The target is a DUF4031 domain-containing protein from Pseudomonadota.

Target sequence: MTVYVDDMRAQVGPHVLCHMIADTEAELHAMADAIGQPRHRYQGDHYDISWAQRARAVALGAMEITMRQAGSMHSRRKQLGFLGSPHDAVQWLRAHVASTRGRM

Starting nanobody, numbered sequentially along the chain: QVQLVESGGALVQPGGSLRLSCAASGFTVGSYVMRWYRQAPGKEREWVATIFRFINSGAYEDSVKGRFTISRDDARNTVYLQMNSLKPEDTAVYYCAKEDTNPATPESYYSWGQGTQVTVSS

Co-folded model of the target and the binder:
């Protein structure tokens, strides 16, 4: 998949924010431009976007995921170098955590 | 039934231009994220370009940016890849892909065409 938006509802002043991530930086930045999120808001691996911007991203083809899926995909990218599918991300993380805890 | 048919692949000299077409049936190209991928012999399939739903903007892989342009014609239900300043390293089979909006598994995230061969030979 290409661009993902999670279901976080973080209140920051008058705004409610969620995360936007993507398989490639190029697709992430292109979606950010299309939804009116300035490049200087880039956090090095994602954007924090408003729920209004989230709705625009989904209309343009971003896939909706859960916060748990986004967190699991972030962990997978740190470990393996790619986000992979949101479909199996939570299961992958559970297996990874179980493996590391089994050593203790 | 979703079908994608790529065409326009050819043998061209370095510096030449080609336009690839991806004719779609079973769905409306404007309503889906559409992509081009390419695969050179012995290499993995790699992403080339993306066009978002409903708008004429998208993204490009760094090595093709400024040379390739993805677009679509909703009236013909067709996606295009305009390739300019072609280089030998652009030699590959080019595939059009439709993003599935509700994939059951990772393997079914895209619907693919059969591909069209582009050869850039000096």

Every structure and every effect on binding described here comes from computation, not from experiment.

The first candidate makes the CDR3 swaps T101K and S108P, and is predicted to bind better than the starting nanobody. Neither original residue holds a steady contact, whereas Lys101 hydrogen-bonds to the backbone of target Ala62, and both new residues rest against target Met63. These gains seem to outweigh the loss of binder Pro103's contact with Met63 and of binder Ala104's backbone hydrogen bond to target His87. This candidate becomes the working design.

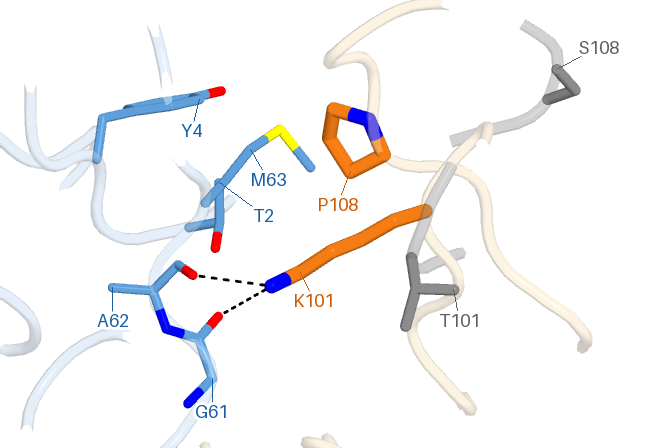
T101K and S108P near target Ala62 and Met63, with old side chains in gray, new ones in orange and target residues in blue. Throughout, dashed lines are the polar contacts of just the one model drawn; the text counts only contacts that most of the models share.

With R53N in CDR2 and E107Q in CDR3, predicted binding is about the same. Asn53 keeps the arginine's backbone-to-backbone hydrogen bond with target Leu60, gives up contact with Gly61 and bonds to the backbone of target Ala59. Gln107 leans on target His87, which the glutamate only brushes. The preserved main-chain pairing may explain why the change at 53 is tolerated. Neither swap is kept.

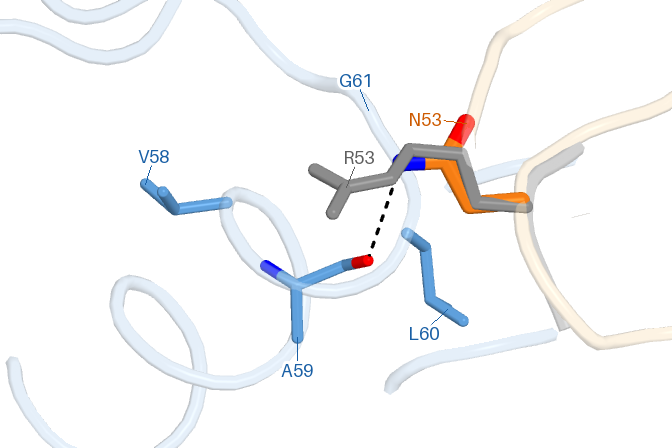
R53N beside the target stretch from Val58 to Gly61.

A candidate combining R35F in CDR1 with K101P in CDR3 is predicted to bind far worse. In the working design, Arg35 forms a salt bridge with Glu27 on a target helix and hydrogen-bonds to the backbone of target Met1. The variant cannot be placed reliably, so its contacts are unknown. Phenylalanine cannot form a salt bridge, and proline cannot donate Lys101's hydrogen bond to target Ala62, so either swap could be responsible.

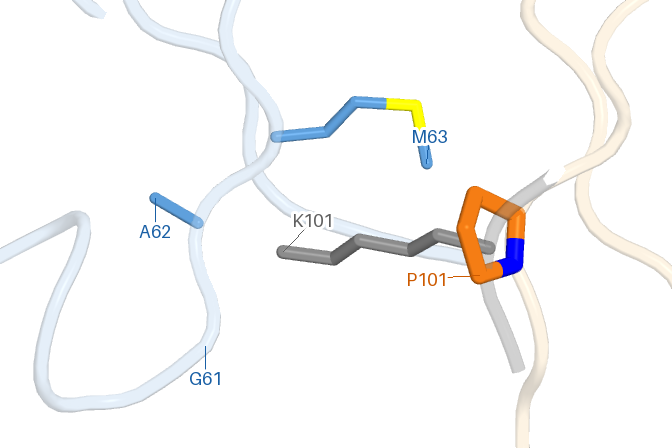
K101P, overlaid on the working design's pose, near target Gly61, Ala62 and Met63.

The CDR3 swaps E107M and Y110F make predicted binding worse. Met107 settles against target His87, but Phe110 lacks the hydroxyl with which tyrosine can bond to the backbone of target Met1, and it only grazes that residue. Framework Trp47 also loses contact with Met1. A looser hold on the target's N-terminus may contribute, though the methionine could equally be at fault.

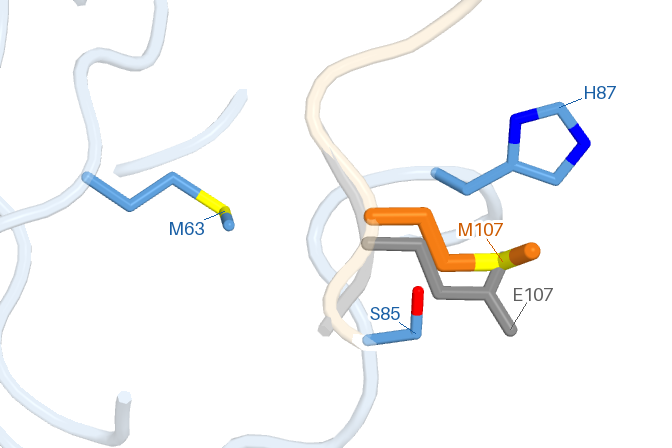
E107M with target Met63, Ser85 and His87.

R35K in CDR1 and F52S in CDR2 give a candidate predicted to bind far worse, with no trustworthy model of the complex. Phe52 normally lies against target Ala30 and Met31, a nonpolar helical surface that a small, polar serine would cover poorly. Lysine keeps Arg35's charge but lacks its branched guanidinium group, and so may be unable to engage target Glu27 and Met1 together.

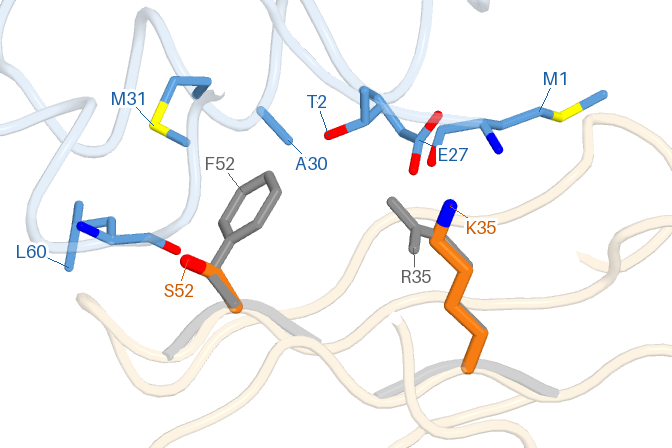
F52S and R35K, overlaid on the working design's pose, with target Met1, Glu27, Ala30 and Met31.

Next come I55R in CDR2 and E107D in CDR3, and the nanobody is predicted to bind far worse. Before the swaps, Ile55 sits against target Leu60, while Glu107 only skims target Met63, Ser85 and His87. No dependable pose emerges afterward. Putting a charge into a hydrophobic contact is a plausible cause, but this pair alone cannot establish that.

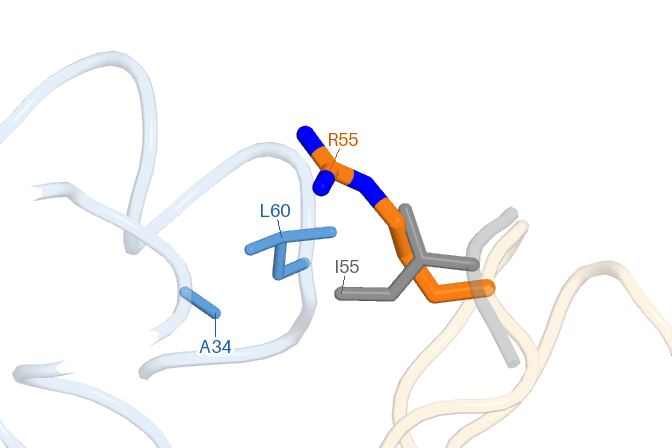
I55R near target Ala34 and Leu60.

The candidate carrying E99N and K101F, both in CDR3, is predicted to bind far worse. Glu99 hydrogen-bonds to target Thr2, whereas the shorter Asn99 makes only faint contact with target Met1. Phe101 still lies on target Met63 but lacks the lysine's bond to the Ala62 backbone. Packing alone apparently does not make up for the missing polar contacts.

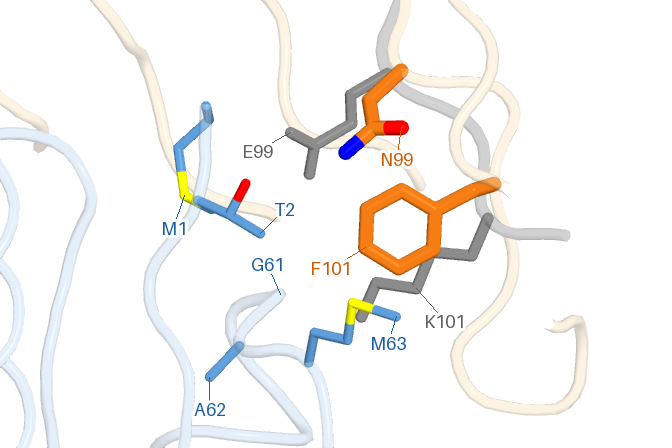
K101F and E99N among target Met1, Thr2, Ala62 and Met63.

Pairing S57M in CDR2 with E107L in CDR3 leads to worse predicted binding. Met57 reaches target Ala34, which serine hardly meets, and binder Arg35 gains packing against target Met1. Leu107, however, has no lasting partner. The contacts do not readily explain the decline, although an exposed hydrophobic side chain may carry a cost.

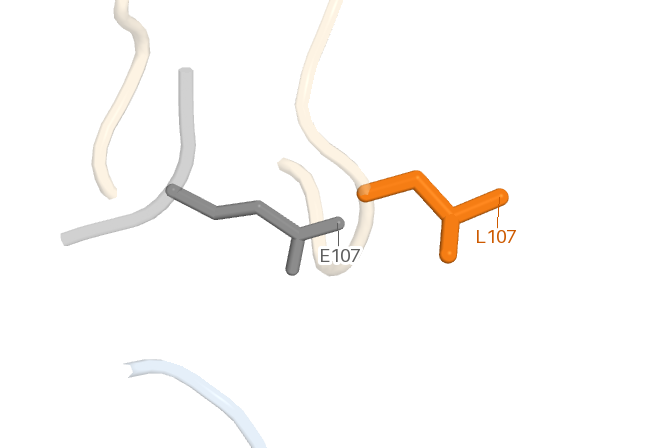
E107L, with the working design overlaid on the candidate's pose and no target residue near enough to draw.

With E107D and Y110N in CDR3, the nanobody is predicted to bind better. Where glutamate makes only glancing contact, Asp107 hydrogen-bonds to target Ser85 and the His87 backbone, and rests against His87. The shorter side chain seems to put its carboxylate at a suitable distance from this loop. Asn110 gives up the tyrosine's bond to target Met1 and has no steady contact, so that bond is dispensable here. Binder Arg35, Phe52 and Pro108 add packing against target Met1, Leu60 and Pro86, respectively.

Both swaps join the working design. Because E107D is accommodated here, I55R becomes the likelier cause of the earlier drop with that pair.

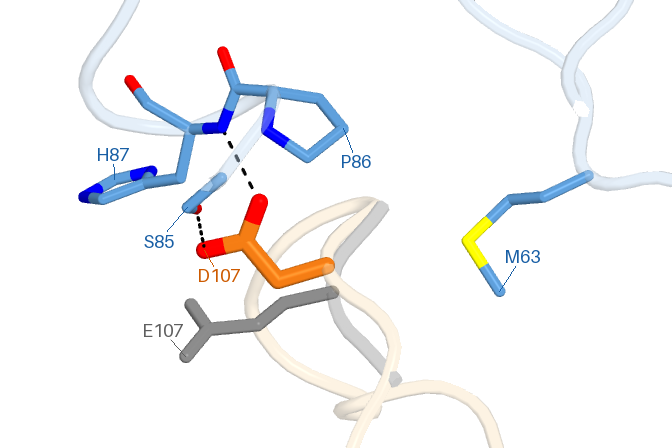
E107D with target Met63, Ser85, Pro86 and His87.

E99Q and P106G, also in CDR3, yield a candidate predicted to bind better. Gln99 trades the glutamate's contacts with target Thr2 for a hydrogen bond to the backbone of target Gly61 and packing against Met63. An amide can donate a hydrogen bond to a backbone carbonyl, which a carboxylate cannot, and glutamine reaches farther than the asparagine tried earlier. Gly106 has no steady contact and replaces a proline with only marginal ones, though it may help the loop adjust. Both swaps are carried forward.

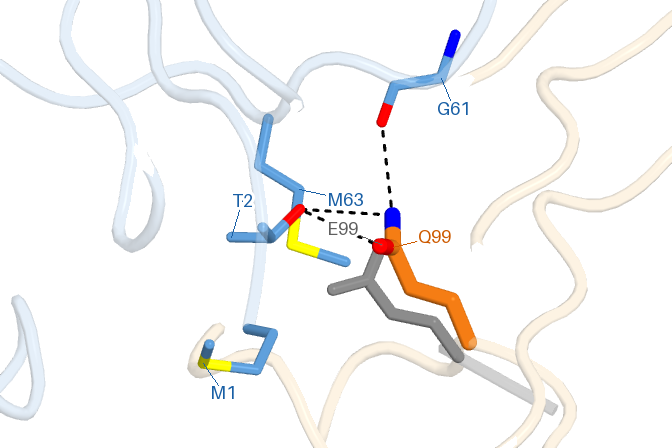
E99Q near target Met1, Thr2, Gly61 and Met63.

Predicted binding is worse with F54L in CDR2 and D100L in CDR3. Both positions stay peripheral, with 54 near target Ala59 and 100 near target Met63. The larger changes lie elsewhere: binder Pro103 regains contact with Met63, but Thr105 leaves target His87 and Asp107 loses its hydrogen bonds to target Ser85 and His87. The swaps may therefore act indirectly, by shifting CDR3.

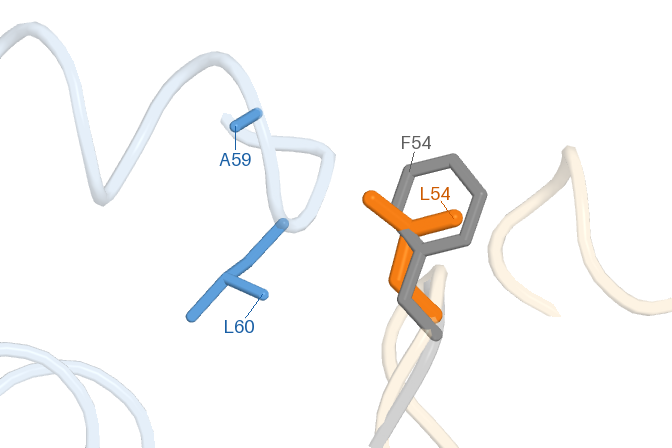
F54L beside target Ala59 and Leu60.

A candidate with F52K in CDR2 and D107Q in CDR3 is predicted to bind far worse, and its placement on the target is uncertain. Lysine would bring a charge into the nonpolar patch of target Ala30, Met31 and Leu60 that Phe52 covers. Glutamine, longer and neutral, may not reproduce Asp107's bonds to target Ser85 and His87.

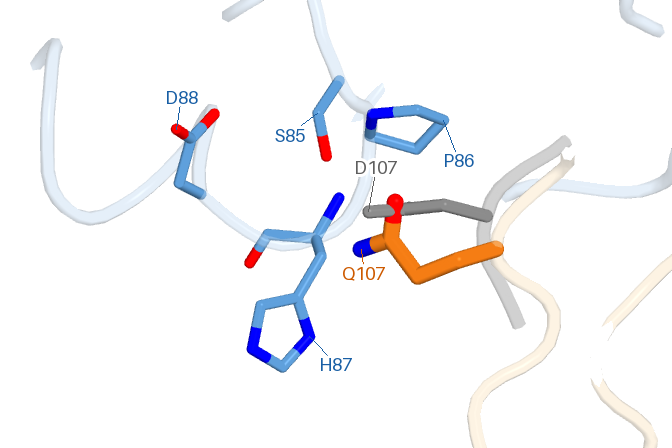
D107Q, overlaid on the working design's pose, beside target Ser85 through Asp88.

When R53Y in CDR2 accompanies T105V in CDR3, predicted binding is far worse. Arg53 normally bonds to the backbones of target Val58 and Leu60 and lies along Leu60 and Gly61, while Thr105 touches target His87. Without a reliable pose, the explanation is tentative: a rigid ring may fit this stretch less well than arginine or asparagine, or losing the threonine hydroxyl may disturb CDR3.

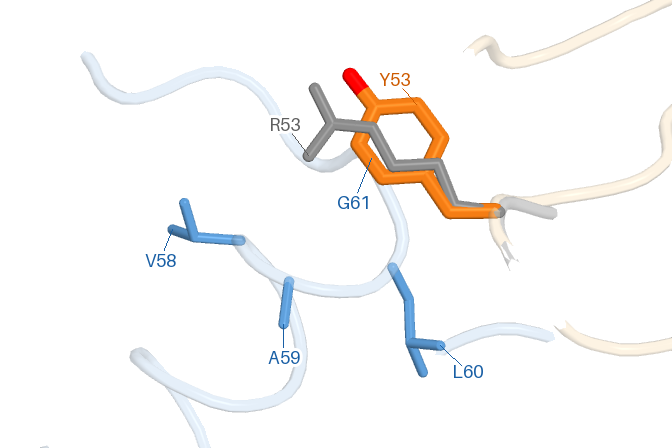
R53Y with target Val58, Ala59, Leu60 and Gly61.

The swaps V33M in CDR1 and I55W in CDR2 produce a nanobody predicted to bind worse. Both larger residues touch more of the target, Met33 adding Val3 to Gly61 and Trp55 adding Ala34 to Leu60. Yet binder Ala59 loses contact with target Ala26, and Gln99 loses its bond to target Gly61. The extra bulk may push neighboring contacts apart.

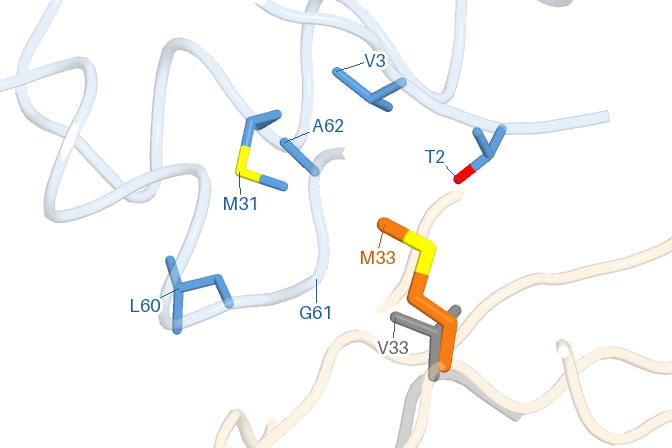
V33M among target residues including Val3, Met31 and Gly61.

Introducing S57L in CDR2 and D107Y in CDR3 makes predicted binding far worse. Leu57 meets target Ala30 and Ala34, and binder Phe52 gains contact with target Val3 and Glu27. Tyr107 lies against target Ser85 and His87 without the aspartate's hydrogen bonds, and binder Pro108 parts from target Tyr4. Added packing again appears to be a poor exchange for well-placed polar contacts.

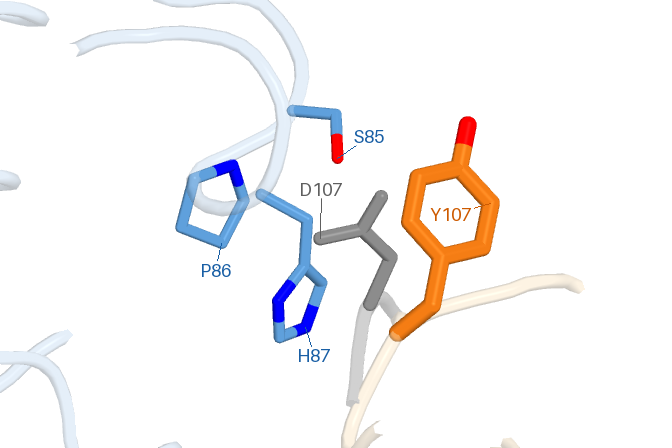
D107Y beside target Ser85, Pro86 and His87.

The candidate with R35N in CDR1 and R53L in CDR2 is predicted to bind far worse and has no convincing pose. Asparagine is neutral and cannot replace Arg35's salt bridge to target Glu27. Leucine could in principle keep the main-chain pairing with target Leu60, but its side chain offers no hydrogen bond to the neighboring backbone. Either loss could matter.

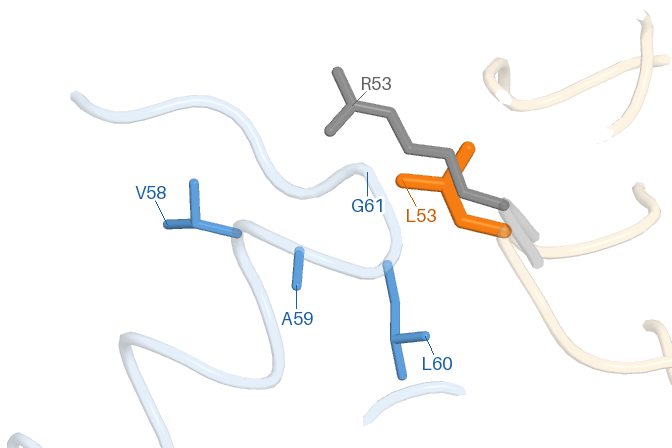
R53L, overlaid on the working design's pose, along target Val58 to Gly61.

The best design overall carries E99Q, T101K, P106G, E107D, S108P and Y110N. It is predicted to bind far better than the starting nanobody, and its interface is modelled with confidence.

Final sequence: QVQLVESGGALVQPGGSLRLSCAASGFTVGSYVMRWYRQAPGKEREWVATIFRFINSGAYEDSVKGRFTISRDDARNTVYLQMNSLKPEDTAVYYCAKQDKNPATGDPYNSWGQGTQVTVSS

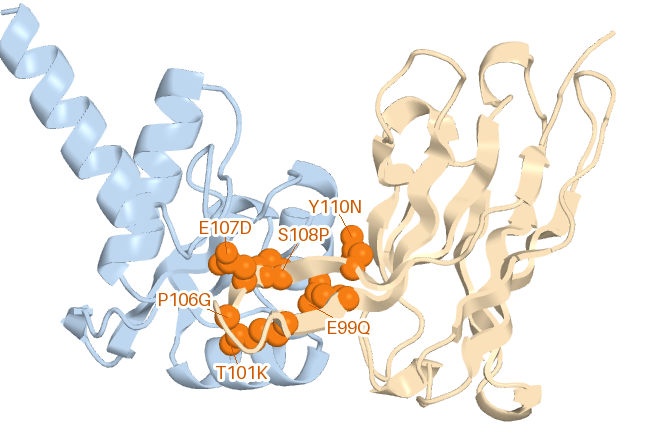
The final complex, with the target in pale blue, the nanobody in pale orange and the side chains that differ from the start as orange spheres.

Against this target, the predictions favor keeping the original CDR1 and CDR2 contacts. Binder Arg35 and Thr50 engage target Glu27, with framework Trp47 alongside, and hydrophobic Phe52 and Ile55 cover the patch formed by target Ala30, Met31 and Leu60. Position 53 pairs with the Leu60 backbone and seems to suit arginine or asparagine.

In CDR3, they favor a glutamine at 99 that reaches the backbone of target Gly61, lysine at 101 and proline at 108 around target Met63, and a short, acidic aspartate at 107 for target Ser85 and His87. They disfavor replacing Arg35, putting polar or charged residues at 52 or 55, placing tyrosine or leucine at 53, enlarging 33 and 55 together, and using hydrophobic or aromatic residues at 107. Since the swaps come in pairs, each single-position preference is an inference, but extra packing repeatedly fares poorly when it comes at the expense of the CDR3 hydrogen bonds at 99 or 107.